The surface covered by this antibody Fv was mostly a stretch of β-strands, where aromatic side chains lay among acidic and basic ones, with loops at its edges. It belonged to an HK97 gp10 family phage protein from Pseudomonadota.

Target sequence: MTNAIEQAVEAKRAFGKTVCQRISENIAKLGFSVQTGITLPDFEAAEFSLVTDPYSQSQDLVGYWYNTGKQRIGQIKFHGDGSFYAEYDVVQPHPSKKQFFVEAINAWGQQDNIKTEAKLLDIPQ

Starting antibody: VH: EVQLVQSGAEVKKPGSSVKVSCKASGGSLIDSTISWVRQAPGQGLEWMGVILPIYGYTNYAQKFQGRVTITADESTSTAYMELSSLRSEDTAVYYCARSERFSYPGPYWGQGTLVTVSS VL: NFMLTQPHSVSESPGKTVTISCTRSSGDIGDNFVQWYQQRPGSAPTTVIYENNKRISGVPDRFSGSIDSSSNSASLTISGLKTEDEADYYCQSLDFKSRYAVFGGGTKLTVL

Computed backbone of the complex, before any changes:
């Protein structure tokens, strides 16, 4: 059980680190200064499990990222067909609120074609 | 495993409002995306809007902007859709759909709530 | 925003193959995921395909989804048609940036 997860993680480590680097580059392109409390995605920090996907019943390797308050701030999912999906939240201070949300960097595709998307969301009052 | 149970059918007069509930079981709403979709008799599916409960972020289809409000109550694991200034054209089955955060509508759908607007 | 266009109806005989198209009016169809929903009369929709080409658990492998960037379209293909496949089928796409979603107009599949 644990050995199976470690083997799956090892098979995806290089690609997963590439995805994390692409997400970090997209966060930088949003034009925000690095701030105290911004955590960039670190593949080694994700909590991995092997999950039977409730949608397809395929075995997926799924990693989750959490903030210090144990809220889930991101995930990376590797499908059995070699495709993947990832998302990651960046939270920034709001000028008039205690919290400011930057929409997750979405990343998806295959090993030879990684697409990314990013946007800023205004948290409603 | 995950179940969505919607409130019962309603009959409303034109100009009034309706608030449909969608109660989730088998997990917290905080990590979900909740979408609302309606279907008028004999018509296709129409997306109304979405809420991301963790942040309170909402987005509404332009057709419903100003008339629709989507909310969530984490303490009761219940999402709500309120549609105001009802017209006969708003007669439809209203569905909620639940997915992982930052994802598409579904795969978990509520059973639907028929709202009939008639004088 | 954008529209998704589907044929109003398609028909085919049991055992044959049908393809239902879903064409996006603006923006690249490959930049967002496409889902496919099946709806039988009187029932809530059920998801059959998610993330372009992935089947929901319990959906037979004769259902498949695909993306064609050159025509800016998605397709649902059902091979080995059975009478139980007779239903309305909807494509849907999501804008990742805003979480705005659009459904296609729906396609009535008749199995003759």
């Amino acid at each position: 059980m644990t050995n199976a997860i470690e083997q799956a993680v090892e098979a995806k480590r290089a690609f997963g680190k590439t995805v994390c680097q692409r997400i970090s580059e997209n966060i930088a392109k949003l034009g925000f200064s690095v701030q105290t409390g911004i955590t960039l995605p670190d593949f080694e920090a994700a909590e991995f499990s092997l999950v039977t996907d409730p949608y397809s019943q395929s075995q997926d390797l799924v990693g989750y990222w959490y903030n210090t308050g144990k809220q889930r701030i991101g995930q990376i999912k590797f499908h059995g067909d070699g495709s993947f999906y990832a998302e990651y939240d960046v939270v920034q201070p709001h000028p008039s609120k205690k919290q400011f949300f930057v929409e997750a960097i979405n990343a998806w595709g295959q090993q030879d074609n990684i697409k990314t998307e990013a946007k800023l969301l205004d948290i409603p009052q | 495993e995950v179940q969505l149970v919607q409130s019962g059918a309603e009959v409303k007069k034109p100009g009034s409002s309706v608030k449909v509930s969608c109660k989730a079981s088998g997990g917290s709403l905080i990590d979900s995306t909740i979408s609302w979709v309606r279907q008028a008799p004999g018509q296709g599916l129409e997306w109304m809007g979405v809420i991301l409960p963790i942040y309170g972020y909402t987005n509404y289809a332009q057709k419903f902007q100003g008339r629709v409000t989507i909310t969530a109550d984490e303490s009761t694991s219940t999402a709500y859709m309120e549609l105001s200034s009802l017209r006969s054209e708003d007669t439809a089955v209203y569905y909620c759909a639940r997915s992982e955060r930052f994802s598409y509508p579904g795969p978990y759908w509520g059973q639907g709530t028929l709202v009939t607007v008639s004088s | 925003n954008f529209m998704l266009t589907q044929p109003h109806s398609v028909s085919e005989s049991p055992g044959k193959t049908v393809t239902i198209s879903c064409t996006r009016s603006s923006g690249d169809i490959g930049d967002n995921f496409v889902q496919w929903y099946q709806q039988r009369p009187g029932s809530a929709p059920t998801t059959v395909i998610y993330e372009n080409n992935k089947r929901i658990s319990g959906v037979p492998d004769r259902f498949s989804g695909s993306i064609d960037s050159s025509s800016n379209s998605a397709s649902l293909t059902i091979s080995g048609l059975k009478t139980e496949d007779e239903a309305d089928y909807y494509c849907q796409s999501l804008d990742f940036k805003s979480r705005y979603a659009v459904f296609g107009g729906g396609t009535k599949l008749t199995v003759l």

All structures and outcomes here were computed, and experiments might tell a different story. Antibody residues carry H: or L: for the heavy or light chain, while target residues have no prefix. Numbering runs sequentially along each chain rather than following an antibody scheme. Each variant was compared with its parent, the best design up to that point.

## L:Lys54→Asn

The predicted verdict on L:Lys54→Asn was sharply reduced binding. In CDR-L2, the lysine had rested against His79, formed a salt bridge with Asp81 and hydrogen-bonded to Ser83. The variant could not be placed reliably, but a short, neutral asparagine probably lacked the reach and charge this spot called for.

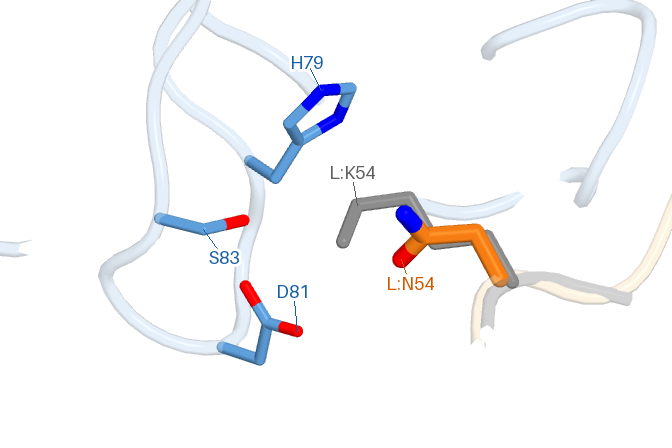
L:Lys54→Asn is overlaid on the parent's pose, with the old side chain gray, the new one orange, and target residues His79, Asp81 and Ser83 blue. Only one of the repeated predictions is pictured each time, with dashes for its possible hydrogen bonds; only those that persist from model to model count as bonds in the text.

## L:Tyr50→Trp

Modelling of L:Tyr50→Trp showed impaired binding. This framework tyrosine had hydrogen-bonded to Asp53 and Ser56 and leaned on Tyr55 and Ser56. Tryptophan, bulkier and without the hydroxyl, only grazed Tyr55. The backbone hydrogen bond from L:Gly30 to Lys115 also disappeared.

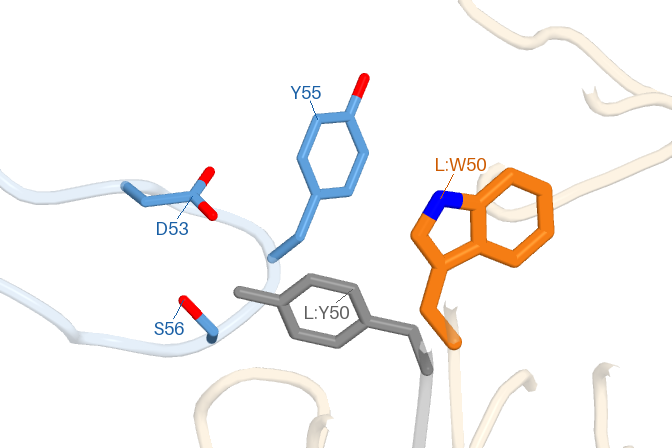
L:Tyr50→Trp is shown with Asp53, Tyr55 and Ser56.

## L:Ser57→Glu

For L:Ser57→Glu, the computed result was a loss of binding relative to the parent. This CDR-L2 position kept its backbone hydrogen bond with Tyr55 and its contact with Gln57, but let go of Ser56. A small serine may have fitted this target loop more easily.

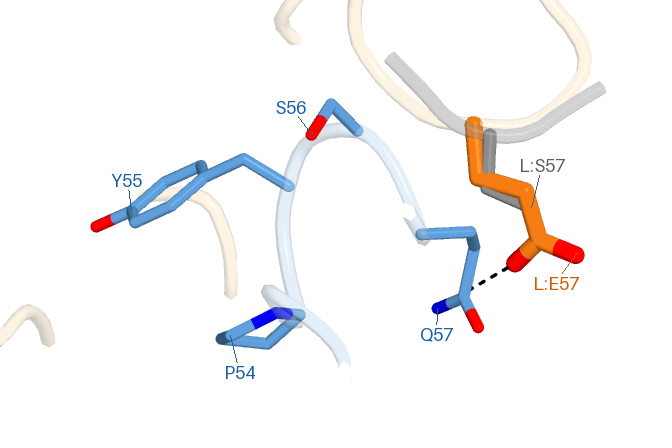
L:Ser57→Glu appears beside Pro54, Tyr55, Ser56 and Gln57.

## L:Lys97→Asp

When L:Lys97→Asp was introduced, the modelled complex was weaker. The CDR-L3 lysine had lain along Glu117 and Lys119, forming a salt bridge with the former. Aspartate hardly reached either, so lost packing and a negative charge near Glu117 were both plausible causes.

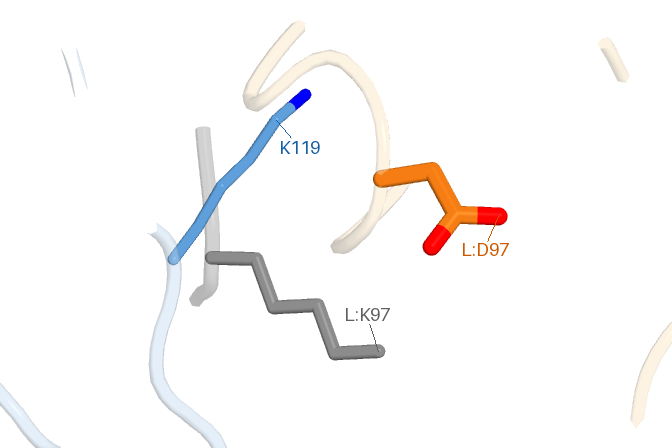
L:Lys97→Asp is shown near Lys119, with the parent overlaid on the new pose.

## H:Phe102→Ile and L:Ser57→Ile

With H:Phe102→Ile and L:Ser57→Ile, predicted association was less favorable than the parent's. The CDR-H3 phenylalanine had covered Glu87 and Ala104, whereas isoleucine merely brushed Glu87. L:Ile57 kept the serine's contacts and added packing against Tyr55. That made the missing ring the likelier cause, though neither change was tested alone.

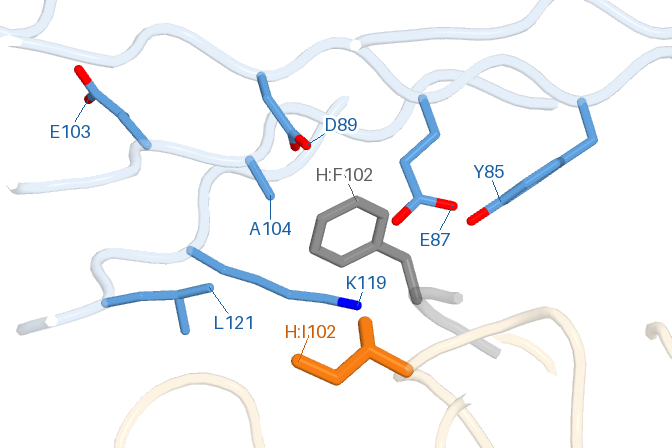
H:Phe102→Ile is shown among target residues including Tyr85, Glu87 and Ala104.

## H:Tyr55→Leu and L:Tyr50→Gln

Together, H:Tyr55→Leu and L:Tyr50→Gln were predicted to destabilize the complex severely. H:Tyr55, in CDR-H2, had hydrogen-bonded to Asp89, and L:Tyr50 to Asp53 and Ser56. Removing both rings may have loosened both chains, but no dependable pose emerged to show how.

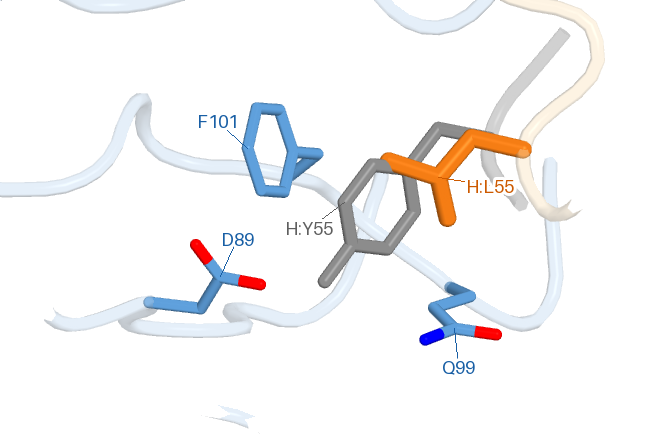
H:Tyr55→Leu is overlaid on the parent's pose near Asp89, Gln99 and Phe101.

## L:Tyr50→Gln and L:Lys97→Tyr

The computed verdict on L:Tyr50→Gln with L:Lys97→Tyr was greatly reduced binding. The pair replaced both the hydrogen-bonding framework tyrosine and the lysine paired with Glu117. The variant's placement was uncertain, and the loss could not be assigned to either change.

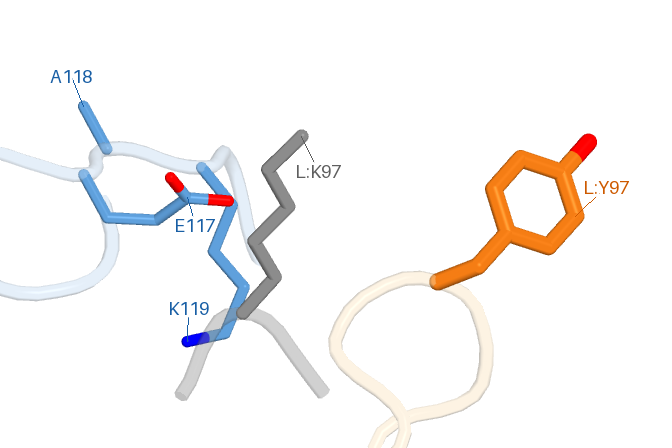
L:Lys97→Tyr is overlaid on the parent's pose beside Glu117, Ala118 and Lys119.

## L:Ile56→Ala

Modelling of L:Ile56→Ala showed improved binding. The CDR-L2 isoleucine had pressed against target Tyr55, which alanine scarcely touched. However, the backbones of H:Pro105 and H:Gly106 now hydrogen-bonded to that tyrosine, and H:Pro107 met Pro54, although L:Tyr50 lost its hydrogen bond to Ser56. Trimming the side chain apparently let the target loop settle against CDR-H3. This variant became the parent.

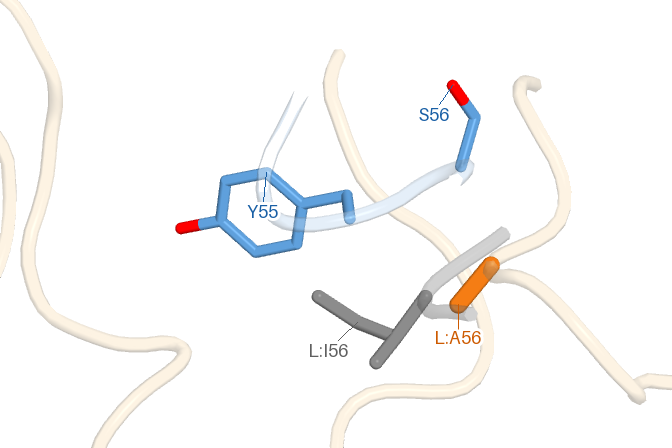
L:Ile56→Ala appears with target Tyr55 and Ser56.

## H:Tyr57→Asn and H:Arg101→Phe

For H:Tyr57→Asn with H:Arg101→Phe, the result was a loss of predicted binding. In CDR-H2, asparagine gave up the tyrosine's packing against Leu121. In CDR-H3, phenylalanine traded the arginine's hydrogen bond to the Arg72 backbone for contacts with Gln75, Lys77 and Tyr85. Neighboring H:Phe102 came away from Ile73, Gly74 and Gln75. Either change could have been responsible.

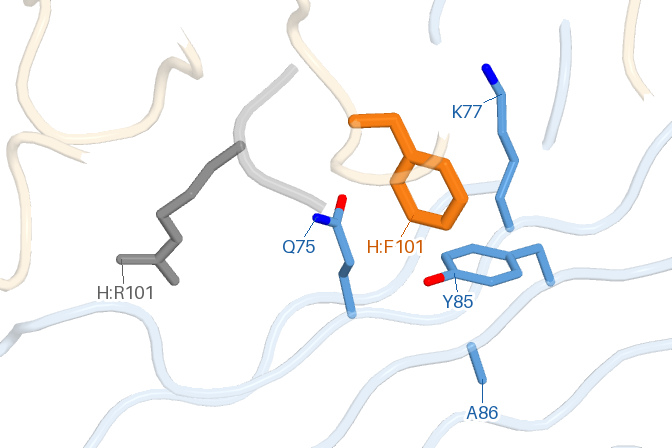
H:Arg101→Phe is shown with Gln75, Lys77 and Tyr85, the parent overlaid on the new pose.

## H:Ser103→Asp

When H:Ser103→Asp was introduced, the predicted complex was much weaker. This CDR-H3 serine had only skimmed Tyr55 and Tyr85, and the variant had no trustworthy pose, so the contacts did not explain the loss.

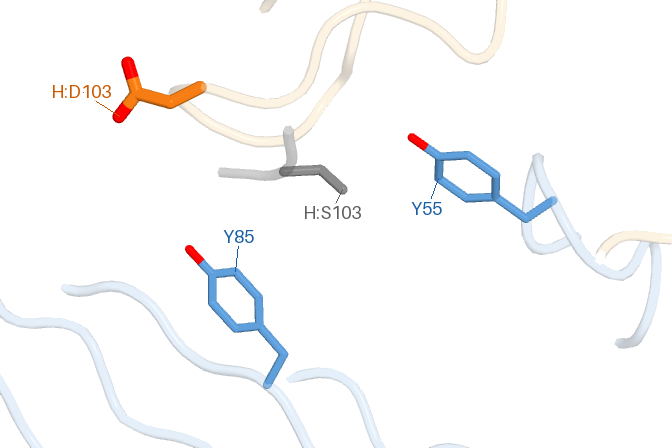
H:Ser103→Asp is overlaid on the parent's pose near target Tyr55 and Tyr85.

## H:Tyr55→Leu

With H:Tyr55→Leu alone, computed association was disfavored relative to the parent. The tyrosine had hydrogen-bonded to Asp89 while nestling against it, Val91, Val102 and Ile123. Leucine kept only Val102, and H:Phe102 lost touch with Ile73. This mixed patch seemed to suit a broad ring with a polar tip.

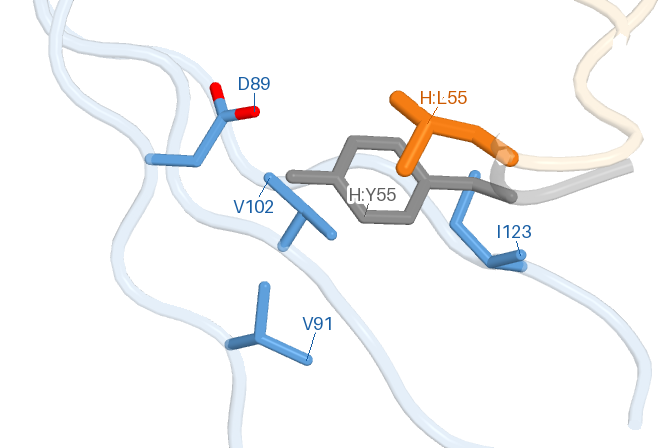
H:Tyr55→Leu appears with Asp89, Val91, Val102 and Ile123.

## L:Lys97→Leu

L:Lys97→Leu was predicted to stabilize the complex. In this parent, the lysine no longer paired with Glu117 and simply rested on Lys119. Leucine spread across Ala104, Glu117, Ala118 and Lys119, probably exploiting the nonpolar surface offered by the alanines and the stems of the charged side chains. The change was carried forward.

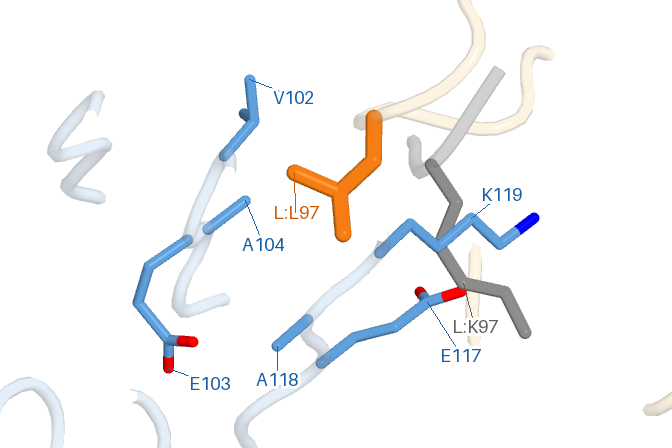
L:Lys97→Leu is shown among residues including Ala104, Glu117, Ala118 and Lys119.

## H:Ser103→Asp on the updated parent

The modelled verdict on H:Ser103→Asp was again sharply reduced binding. Serine had lightly touched Tyr55, while aspartate held no lasting contact. H:Phe102 also slipped off Gly74 and Gln75, and L:Tyr50 off Ser56, suggesting that the added charge disturbed how CDR-H3 and its neighbors sat.

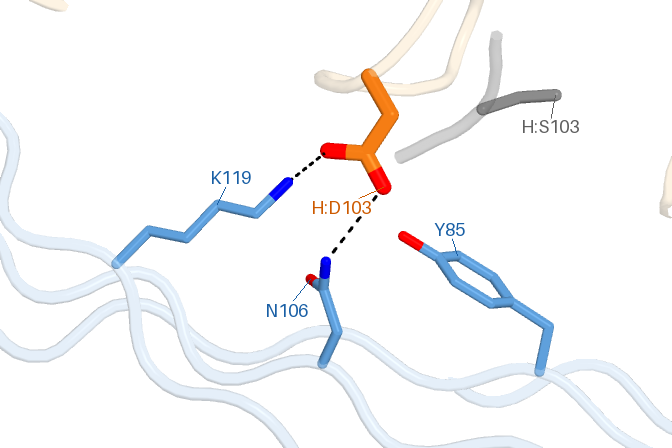
H:Ser103→Asp is shown with Tyr85, Asn106 and Lys119, the parent overlaid on the new pose.

## L:Ser98→Arg

Modelling of L:Ser98→Arg showed impaired binding. The CDR-L3 serine had grazed Lys119 and Leu121, and arginine grazed only Leu121. Meanwhile, H:Phe102 lost Gly74 and Gln75, and H:Pro105 lost its backbone hydrogen bond to Tyr55. A bulky positive group near Lys119 may have nudged the antibody aside.

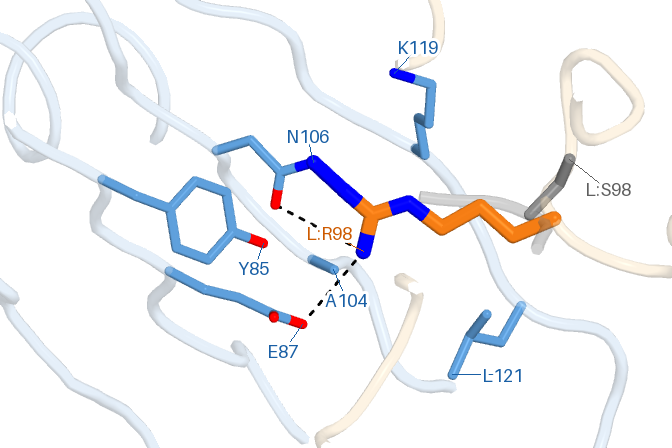
L:Ser98→Arg appears among residues including Glu87, Lys119 and Leu121.

## H:Pro105→Lys and L:Glu51→Asp

For H:Pro105→Lys with L:Glu51→Asp, the result was a gain in predicted binding. In CDR-H3, lysine gave up the proline's backbone hydrogen bond to Tyr55 and found no stable partner. In CDR-L2, the shorter acid exchanged a hydrogen bond and packing with His79 for a salt bridge to Lys77.

The pose shifted too. H:Ile54 met Gln71, H:Phe102 reached Arg72 and L:Asp28 paired with Lys115, while H:Tyr55 left Ile123 and H:Pro107 left Pro54 and Tyr55. The new charge pairs may have helped, but neither change could be credited alone. Both were kept.

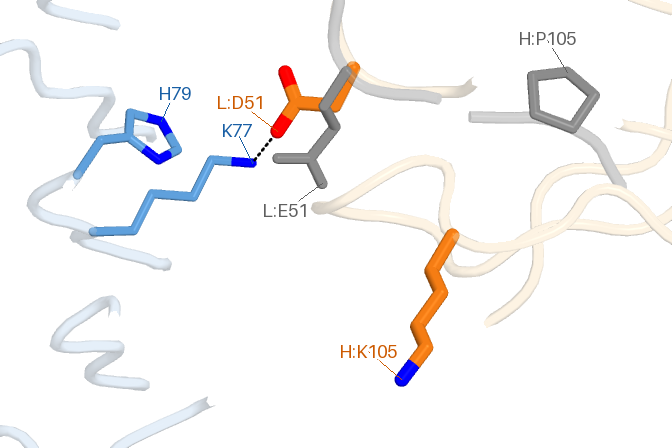
L:Glu51→Asp and H:Pro105→Lys are shown with Lys77 and His79, the parent overlaid on the new pose.

## What the predictions favored

The best design combined L:Ile56→Ala, L:Lys97→Leu, H:Pro105→Lys and L:Glu51→Asp. It was predicted to bind far better than the starting antibody, with a confidently modelled interface.

Final antibody: VH: EVQLVQSGAEVKKPGSSVKVSCKASGGSLIDSTISWVRQAPGQGLEWMGVILPIYGYTNYAQKFQGRVTITADESTSTAYMELSSLRSEDTAVYYCARSERFSYKGPYWGQGTLVTVSS VL: NFMLTQPHSVSESPGKTVTISCTRSSGDIGDNFVQWYQQRPGSAPTTVIYDNNKRASGVPDRFSGSIDSSSNSASLTISGLKTEDEADYYCQSLDFLSRYAVFGGGTKLTVL

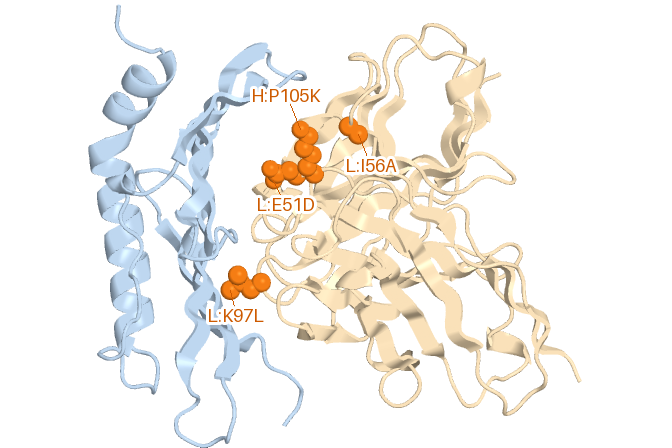
The final complex is shown with the target pale blue, the antibody pale orange and the changed side chains as orange spheres.

On the heavy chain, the predictions favored aromatic rings against the strands: a tyrosine at H:55 to bond with Asp89 and cover the nearby valines, and probably a phenylalanine at H:102 to span Tyr64, Arg72 through Gln75, and Glu87. On the light chain, they favored a nonpolar leucine at L:97 and a small alanine at L:56. L:Phe33 and L:Phe96, never varied, covered the Tyr85 and Trp108 patch.

Complementary charges completed the modelled interface. Acids at L:28 and L:31 met Lys115, L:Asp51 met Lys77, and H:Arg101 and L:Arg99 paired with Asp89 and Glu87, respectively. L:Lys54, very costly to replace with asparagine, ended up paired with Asp60.

The predictions argued against acids at L:57, L:97 and especially H:103, against arginine at L:98, and against swapping interface rings for smaller side chains. Every variant that replaced L:Tyr50 also fared worse, although that residue was no longer among the main contacts in the final pose.